The target is a CRP-like cAMP-binding protein from Salinibacter ruber, possibly a single domain of it, and the binder is an antibody Fv. All structures here are computed, and every effect on binding comes from a calculated interface score rather than an experiment.

Target sequence: MTERLARYLVEQVPTVLDNPPTVLTVELDIPKSVLAAELGTVPETLSRALRTLQDKDLIRTEDADIVLTDVRGLRHLVDSA

Starting design: VH: QVQLQQSGAELVKPGASVKLSCKASGYTFTSYWMYWVKQRPGQGLEWIGEIYPLSGSTNFNEKFKSKATLTVDKSSSTAYMQLSSLTSEDSAVYYCTRGPLIDYWGQGTLVTVSA VL: DIQMTQSPASLSVSVGETVTITCRASENIYRAAAWYQQKQGKSPQLLVYATSFLQDGVPSRFSGSGSGTQYSLKINSLQSEDFGSYYCQHQYNLPFTFGGGTKLEIK

Co-folded model of the target and the binder:
């Protein structure tokens, strides 16, 4: 689940080939329950995945916003899966 | 507690080199980028570059690419920055800081380049 | 490289006043703005990341805002411990760059 969440978040990053982003804020347009369903899970499992990424200092969550504090770390997690 | 303990002040002559150290504790050293920042007296802050301790991978602000060399010793959780061909423009306080948010800073190392 | 132009360079104000410090990025930084406080003789300390998020332990009288190329730090009801230097920074892409700083002095 954590990898699928990380992949979803990386997909929100604008594509910049020459000098890619390292930090940016993603504003989620959908409720967490809808996101959980899109990822094939339930809200409790999504919340644990969010906590896992935050404990790794890859994201920070506040309200409807998710700060990708380490885009490069998220990409690495997605690619090594 | 996350701590970044830097080496002591340096007084060096023009043309010499100096190697500054930054010992990390309280977190997994190999899992976080280490950044270096320059601050000249009465002037702002400049990001010098970064190293990822696990891989040794580096990136630099182009301004500093030929000036600074970044290395780590994973066994002692210590990052190093060597500054070469020193001039008076290199006289500054140098900080190590932990990525990604630059939320922890060392205490700074004063480098004075004097003839 | 993205340049951060910070203003004003200095302010002389009294305790209890409200101040706003601004920073303009030379191109869009997608809200990847940070603000730091540096007291005399000390290392900089993170106040705000991602434009508006307060670092743990930072008083709520500090707030950040902005988007695109325009960003600001607001300090409501200044306290004596708030005097010092303030810097903005972008963290969008490499290299990271800082604003020129604002020295906040007691009137």
């Amino acid at each position: 689940m954590t990898e699928r969440l990380a992949r979803y978040l990386v997909e929100q990053v604008p594509t910049v080939l020459d000098n890619p982003p390292t930090v940016l804020t993603v504003e989620l347009d959908i409720p967490k329950s809808v996101l959980a369903a899109e990822l094939g899970t339930v809200p409790e499992t999504l919340s644990r995945a969010l906590r896992t990424l935050q404990d790794k200092d890859l994201i920070r969550t506040e309200d409807a916003d998710i700060v990708l504090t380490d885009v490069r770390g998220l990409r690495h997690l997605v690619d090594s899966a | 507690q996350v701590q970044l303990q830097q080496s002591g002040a340096e007084l060096v002559k023009p043309g010499a080199s100096v190697k500054l150290s930054c010992k990390a504790s309280g977190y997994t050293f190999t899992s976080y980028w280490m950044y270096w920042v320059k601050q000249r007296p009465g002037q702002g802050l400049e990001w010098i570059g970064e190293i990822y301790p696990l891989s040794g991978s580096t990136n630099f602000n182009e301004k500093f690419k030929s000036k600074a060399t970044l290395t780590v010793d994973k066994s002692s959780s210590t990052a190093y920055m060597q500054l070469s061909s020193l001039t008076s423009e290199d006289s500054a306080v140098y900080y190590c800081t932990r990525g990604p948010l630059i939320d922890y800073w060392g205490q700074g190392t004063l480098v004075t380049v004097s003839a | 490289d993205i340049q951060m132009t910070q203003s004003p360079a200095s302010l002389s104000v009294s305790v209890g006043e409200t101040v706003t410090i601004t920073c303009r990025a030379s191109e869009n930084i997608y809200r990847a703005a940070a603000w730091y406080q540096q007291k005399q003789g000390k290392s900089p300390q993170l106040l705000v990341y991602a434009t508006s998020f307060l670092q743990d332990g930072v008083p709520s009288r500090f707030s950040g805002s902005g988007s695109g190329t325009q960003y600001s730090l607001k300090i409501n009801s200044l306290q004596s411990e708030d005097f010092g230097s303030y810097y903005c920074q972008h963290q969008y892409n490499l290299p990271f760059t800082f604003g020129g700083g604002t020295k906040l002095e007691i009137k």

Heavy and light chain residues carry the prefixes H: and L:, and target residues have none. Numbering runs sequentially along each chain rather than by an antibody scheme.

The starting design lays CDR-L3 along the target loop from N19 to V23, largely through backbone hydrogen bonds. CDR-L2 and the adjacent framework cover the strand residues R60, E62 and V67. On the heavy side, CDR-H3 rests on T69 and D70, H:Y32 reaches D57, and H:W33 and H:E50 meet the helical residue R72. Each step is compared with the baseline, the best design so far.

## Step 1: H:L101Y/L:R31W

H:L101 in CDR-H3 packs against T69, while L:R31 in CDR-L1 only grazes T25 and E27. The variant is far inferior by the score. It has no reliable pose, so its contacts cannot explain the result, though either bulky ring might be hard to accommodate.

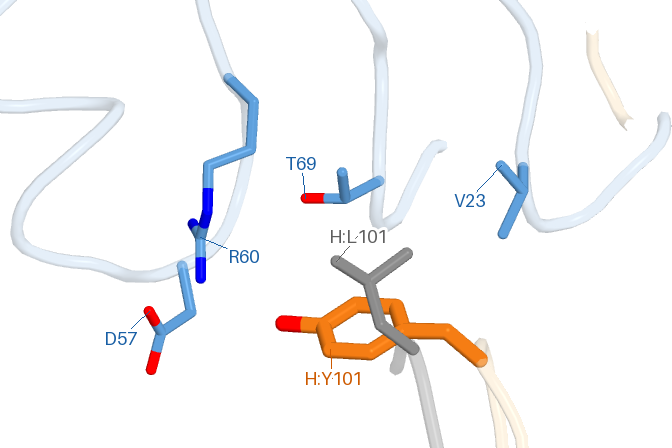
H:L101Y near V23, D57, R60 and T69, with the old side chain gray, the new one orange and target residues blue. In every panel, a dashed line is a polar contact in that particular model; the text counts only contacts that most of the models share.

## Step 2: H:N59E/L:L94V

H:N59 in CDR-H2 brushes R72. L:L94 in CDR-L3 packs on T22 and hydrogen-bonds to N19 through its backbone. Predicted binding is essentially unchanged, and the baseline stays. The glutamate finds no steady partner, despite the positive charge nearby. Valine gives up the T22 packing but keeps the backbone bond, which may be the more important contact.

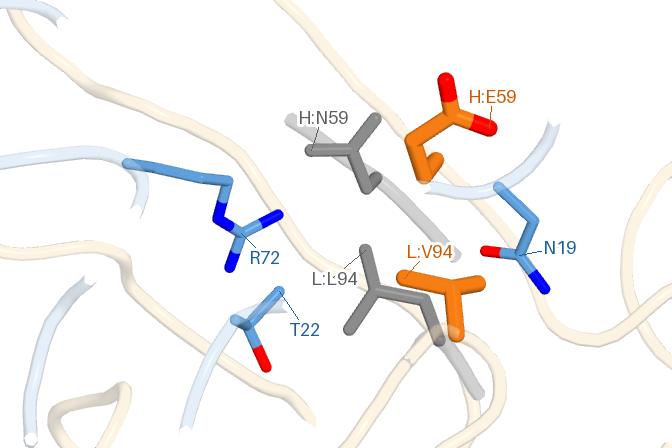
L:L94V and H:N59E with N19, T22 and R72.

## Step 3: L:A32V/L:L94T

L:A32 in CDR-L1 lies against V23, and L:L94 holds N19 and T22. The modelled interaction gets weaker. Valine still packs on V23, but threonine loses both of leucine's contacts, and L:Q91 loses its backbone pairing with V23. Either substitution could be unsettling CDR-L3, and new hydrogen bonds to E62 and R60 do not compensate.

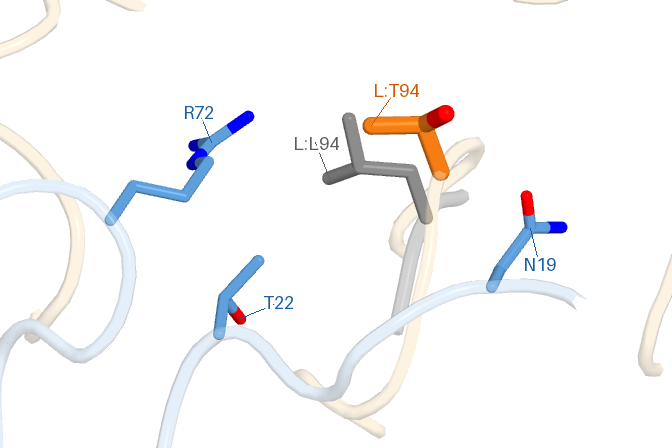
L:L94T with N19, T22 and R72.

## Step 4: H:P100E/H:L101Y

These CDR-H3 neighbours both pack on T69, and the proline also on D70. The pair ranks far worse, with no dependable pose to interpret. H:L101Y has now appeared in two such variants, which casts suspicion on it, although a glutamate near D70 could also be repelled.

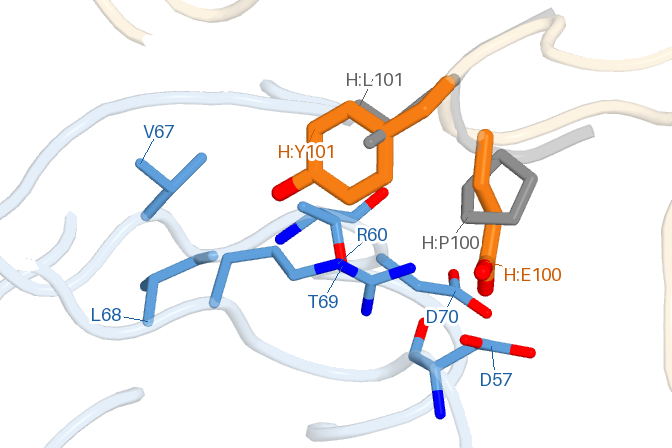
H:P100E/H:L101Y laid onto the baseline pose, with D57, R60, T69 and D70.

## Step 5: H:Y32H/L:F53R

H:Y32 in CDR-H1 packs on D57 and hydrogen-bonds to it. L:F53 in CDR-L2 lies over E62 and V67. Together the substitutions are predicted to improve binding, and the variant becomes the baseline.

Histidine keeps the hydrogen bond, while arginine forms salt bridges with E62 and D65, an acidic patch that phenylalanine could only cover. R60 also gains a salt bridge from H:D103, a hydrogen bond from L:Q55 and packing from H:L101. Better charge matching is a plausible reason, though neither substitution is tested alone.

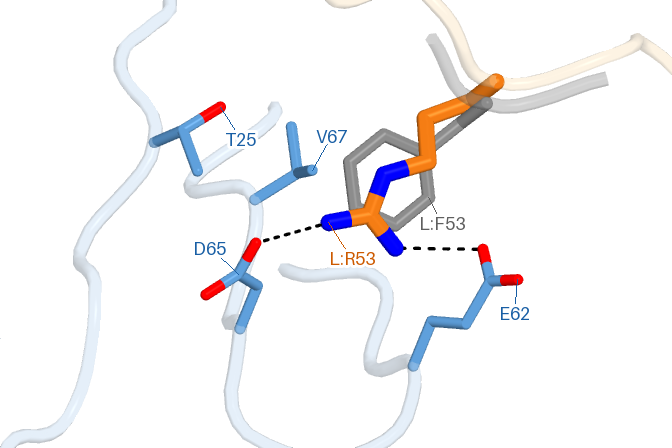
L:F53R with E62, D65 and V67.

## Step 6: H:W33Y/L:F96L

H:W33 in CDR-H1 packs against R72, and L:F96 in CDR-L3 against T22. The variant is superior by the score, so both substitutions are carried forward.

Tyrosine keeps the R72 contact and reaches H76, packing on it and adding a hydrogen bond. H:Y52 joins it there. Leucine scarcely reaches T22, but H:P100 now packs on T22 and V23, perhaps using the freed space. These gains apparently outweigh a few losses, including the hydrogen bond from H:H32 to D57.

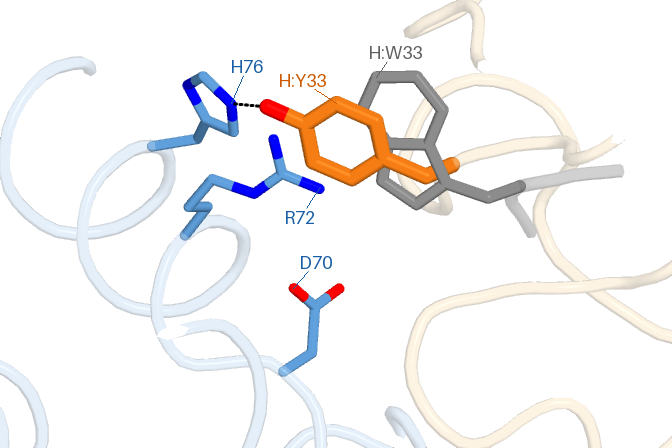
H:W33Y with D70, R72 and H76.

## Step 7: H:Y52S/L:Y49W

H:Y52 in CDR-H2 rests on H76, and the framework residue L:Y49 covers R60 and V67. By the model, this variant is less likely to bind. Tryptophan keeps both contacts and adds T69, but serine makes no lasting contact. The H:Y33 hydrogen bond to H76 and a baseline salt bridge from H:R98 to D57 also disappear, suggesting a looser heavy-chain grip.

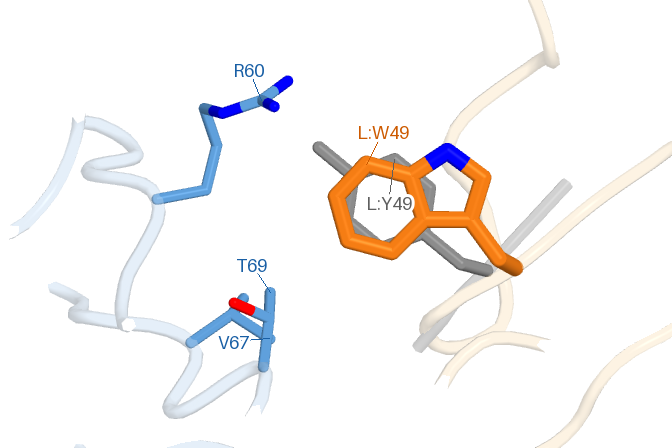
L:Y49W with R60, V67 and T69.

## Step 8: L:Y49Q/L:Q55D

Both positions address R60, L:Y49 by packing that extends to V67, and L:Q55 in CDR-L2 by a hydrogen bond. The change is predicted to impair binding. Glutamine only skims R60, and the short aspartate finds no stable partner despite its complementary charge. Heavy-chain contacts with H76 and D57 are lost too, so uncovering the strand may shift the whole Fv.

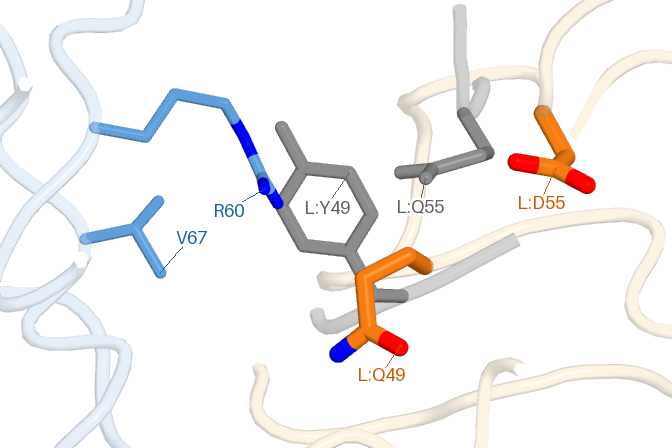
L:Y49Q/L:Q55D with R60 and V67.

## Step 9: L:R53I/L:Q55W

L:R53 forms salt bridges with E62 and D65, and L:Q55 hydrogen-bonds to R60. The variant ranks about level and is not adopted. Isoleucine packs on E62 and tryptophan on R60, while L:D56 replaces H:D103 as the salt-bridge partner of R60. Packing seems able to stand in for polar contacts here, so the L:R53 salt bridges are not indispensable.

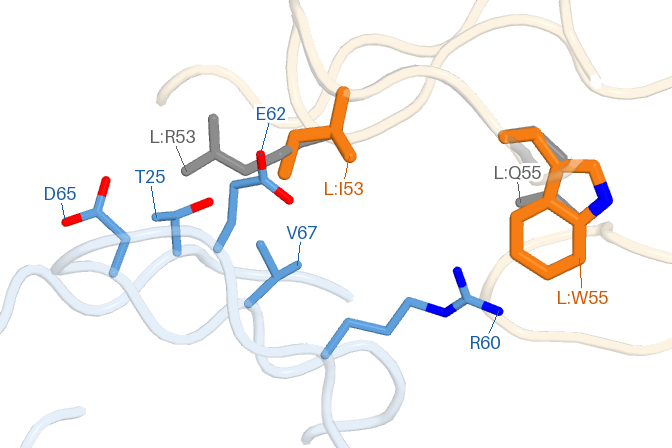
L:R53I/L:Q55W with R60, E62, D65 and V67.

## Step 10: H:Y35R/L:Y49F

H:Y35 in CDR-H1 lies at the fringe of R72, and L:Y49 covers R60 and V67. The modelled interaction becomes much weaker. Phenylalanine preserves tyrosine's packing, but the new arginine puts a positive charge beside R72, making repulsion the likelier cause. H:P100 also comes away from T22 and V23, and H:D103 from R60.

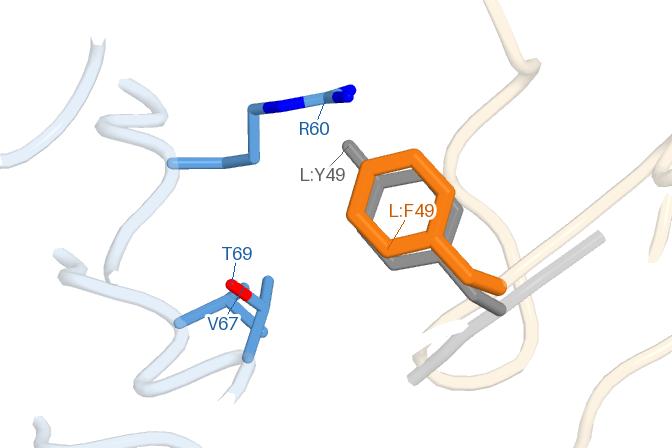
L:Y49F with R60, V67 and T69.

## Step 11: H:Y35F/L:Y30R

H:Y35 makes only glancing contact with R72, as does L:Y30 in CDR-L1 with L24. The score hardly moves, and the baseline stands. Phenylalanine sits much as tyrosine did, suggesting that the hydroxyl is dispensable. Arginine packs on L24 without evident benefit.

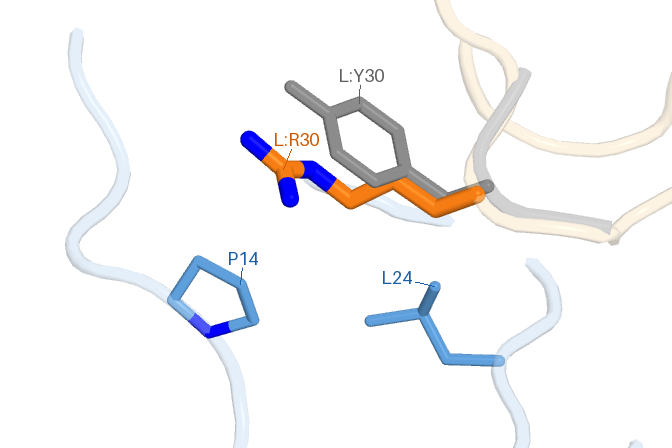
L:Y30R with P14 and L24.

## Step 12: H:I102Q/L:L96P

H:I102 in CDR-H3 has no steady target contact, and L:L96 just brushes T22. This pair ranks better and becomes the baseline. Neither new residue holds the target, but L:Y92 gains another backbone hydrogen bond to T22. Proline restricts the backbone and may favor a well-fitting shape of CDR-L3, although the glutamine could contribute indirectly too.

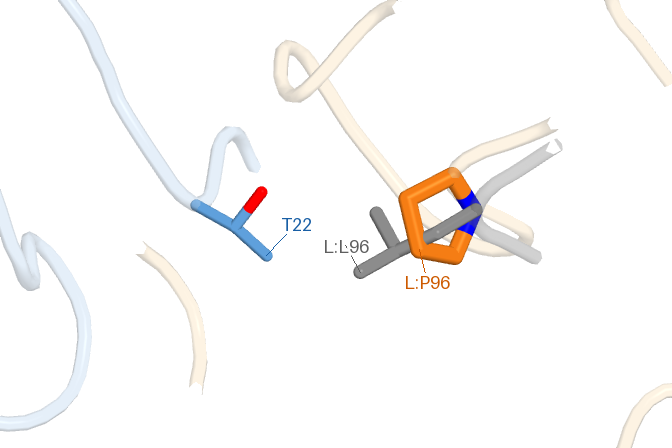
L:L96P with T22.

## Step 13: H:Y35W/L:Q91W

H:Y35 borders R72. L:Q91 in CDR-L3 packs on V23 and makes backbone hydrogen bonds to T22 and V23. The substitutions are predicted to impair binding severely. Tryptophan at L:91 retains the packing and the T22 bond but loses the backbone pairing with V23, and L:Y92 loses its newly gained bond. The ring at H:35 adds no contact. Extra bulk at either site probably distorts the fit.

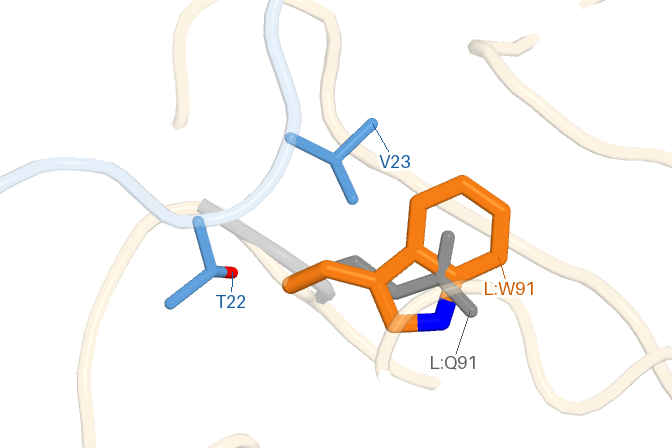
L:Q91W with T22 and V23.

## Step 14: H:P100A/L:Y49D

H:P100 packs on T22, V23, T69 and D70, and L:Y49 on R60 and V67. The variant is inferior by the score. Alanine keeps only faint contacts. Aspartate forms a salt bridge with R60, but H:D103 loses its own, and L:R53 ends up near that like-charged residue. The new ion pair apparently cannot repay the packing lost at both positions.

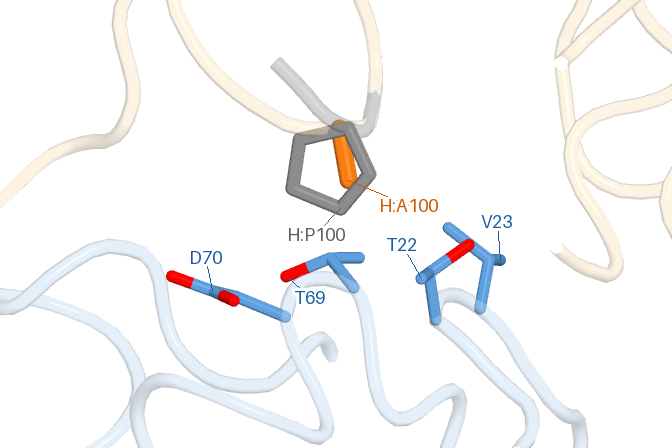
H:P100A with T22, V23, T69 and D70.

## Step 15: L:Y92E/L:L94A

In CDR-L3, L:Y92 packs on P21 and L24 and bonds to T22 through its backbone, while L:L94 holds N19 and T22. The modelled interaction weakens. Glutamate keeps just one backbone bond, and alanine hardly reaches either partner. These side chains probably both cover the loop's nonpolar surface and help position the backbone.

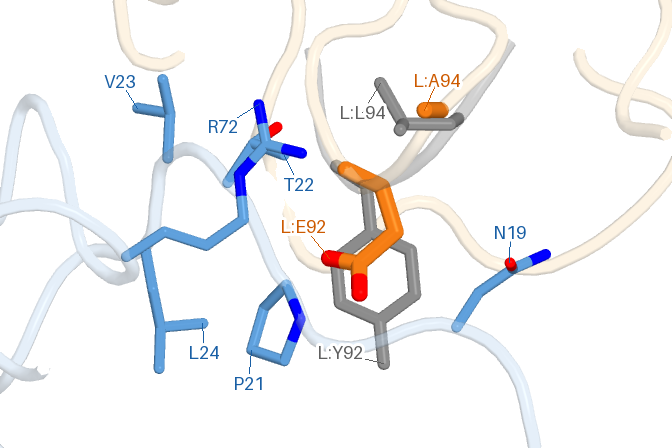
L:Y92E/L:L94A with N19, P21, T22 and L24.

## What the target favors

The best design is that of step 12, which carries H:Y32H/H:W33Y/H:I102Q/L:F53R/L:F96P. It ranks far better than the start and has a confidently predicted interface.

Final design: VH: QVQLQQSGAELVKPGASVKLSCKASGYTFTSHYMYWVKQRPGQGLEWIGEIYPLSGSTNFNEKFKSKATLTVDKSSSTAYMQLSSLTSEDSAVYYCTRGPLQDYWGQGTLVTVSA VL: DIQMTQSPASLSVSVGETVTITCRASENIYRAAAWYQQKQGKSPQLLVYATSRLQDGVPSRFSGSGSGTQYSLKINSLQSEDFGSYYCQHQYNLPPTFGGGTKLEIK

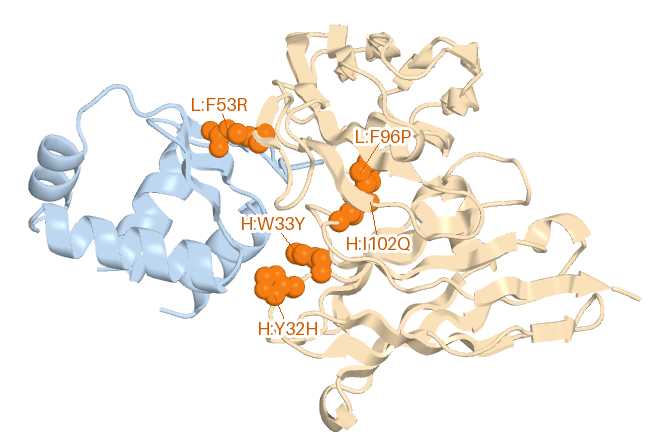
The final complex, with the target pale blue, the binder pale orange and the side chains that differ from the start as orange spheres.

The predictions favor a CDR-L3 whose backbone bonds to N19, T22 and V23, with glutamine at L:91, an aromatic ring at L:92, leucine or valine at L:94 and proline at L:96. Beside it, H:P100 and H:L101 supply compact nonpolar packing around T69.

On the strands, tyrosine at L:49 covers R60 and V67, and every variant replacing it ranks worse, though always with a second substitution. Arginine at L:53 suits the acidic E62, and H:D103 and L:Q55 suit R60, although a nonpolar pair at L:53 and L:55 scores similarly. At the helix, the model favors tyrosines at H:33 and H:52 against H76 and glutamate at H:50 opposite R72. H:H32 and H:R98 secure K56 and D57.

The predictions argue against positive charge beside R72, larger rings at H:101 or L:91, and trading broad packing for a single charge. Because the substitutions come in pairs, these preferences remain inferences about the individual positions.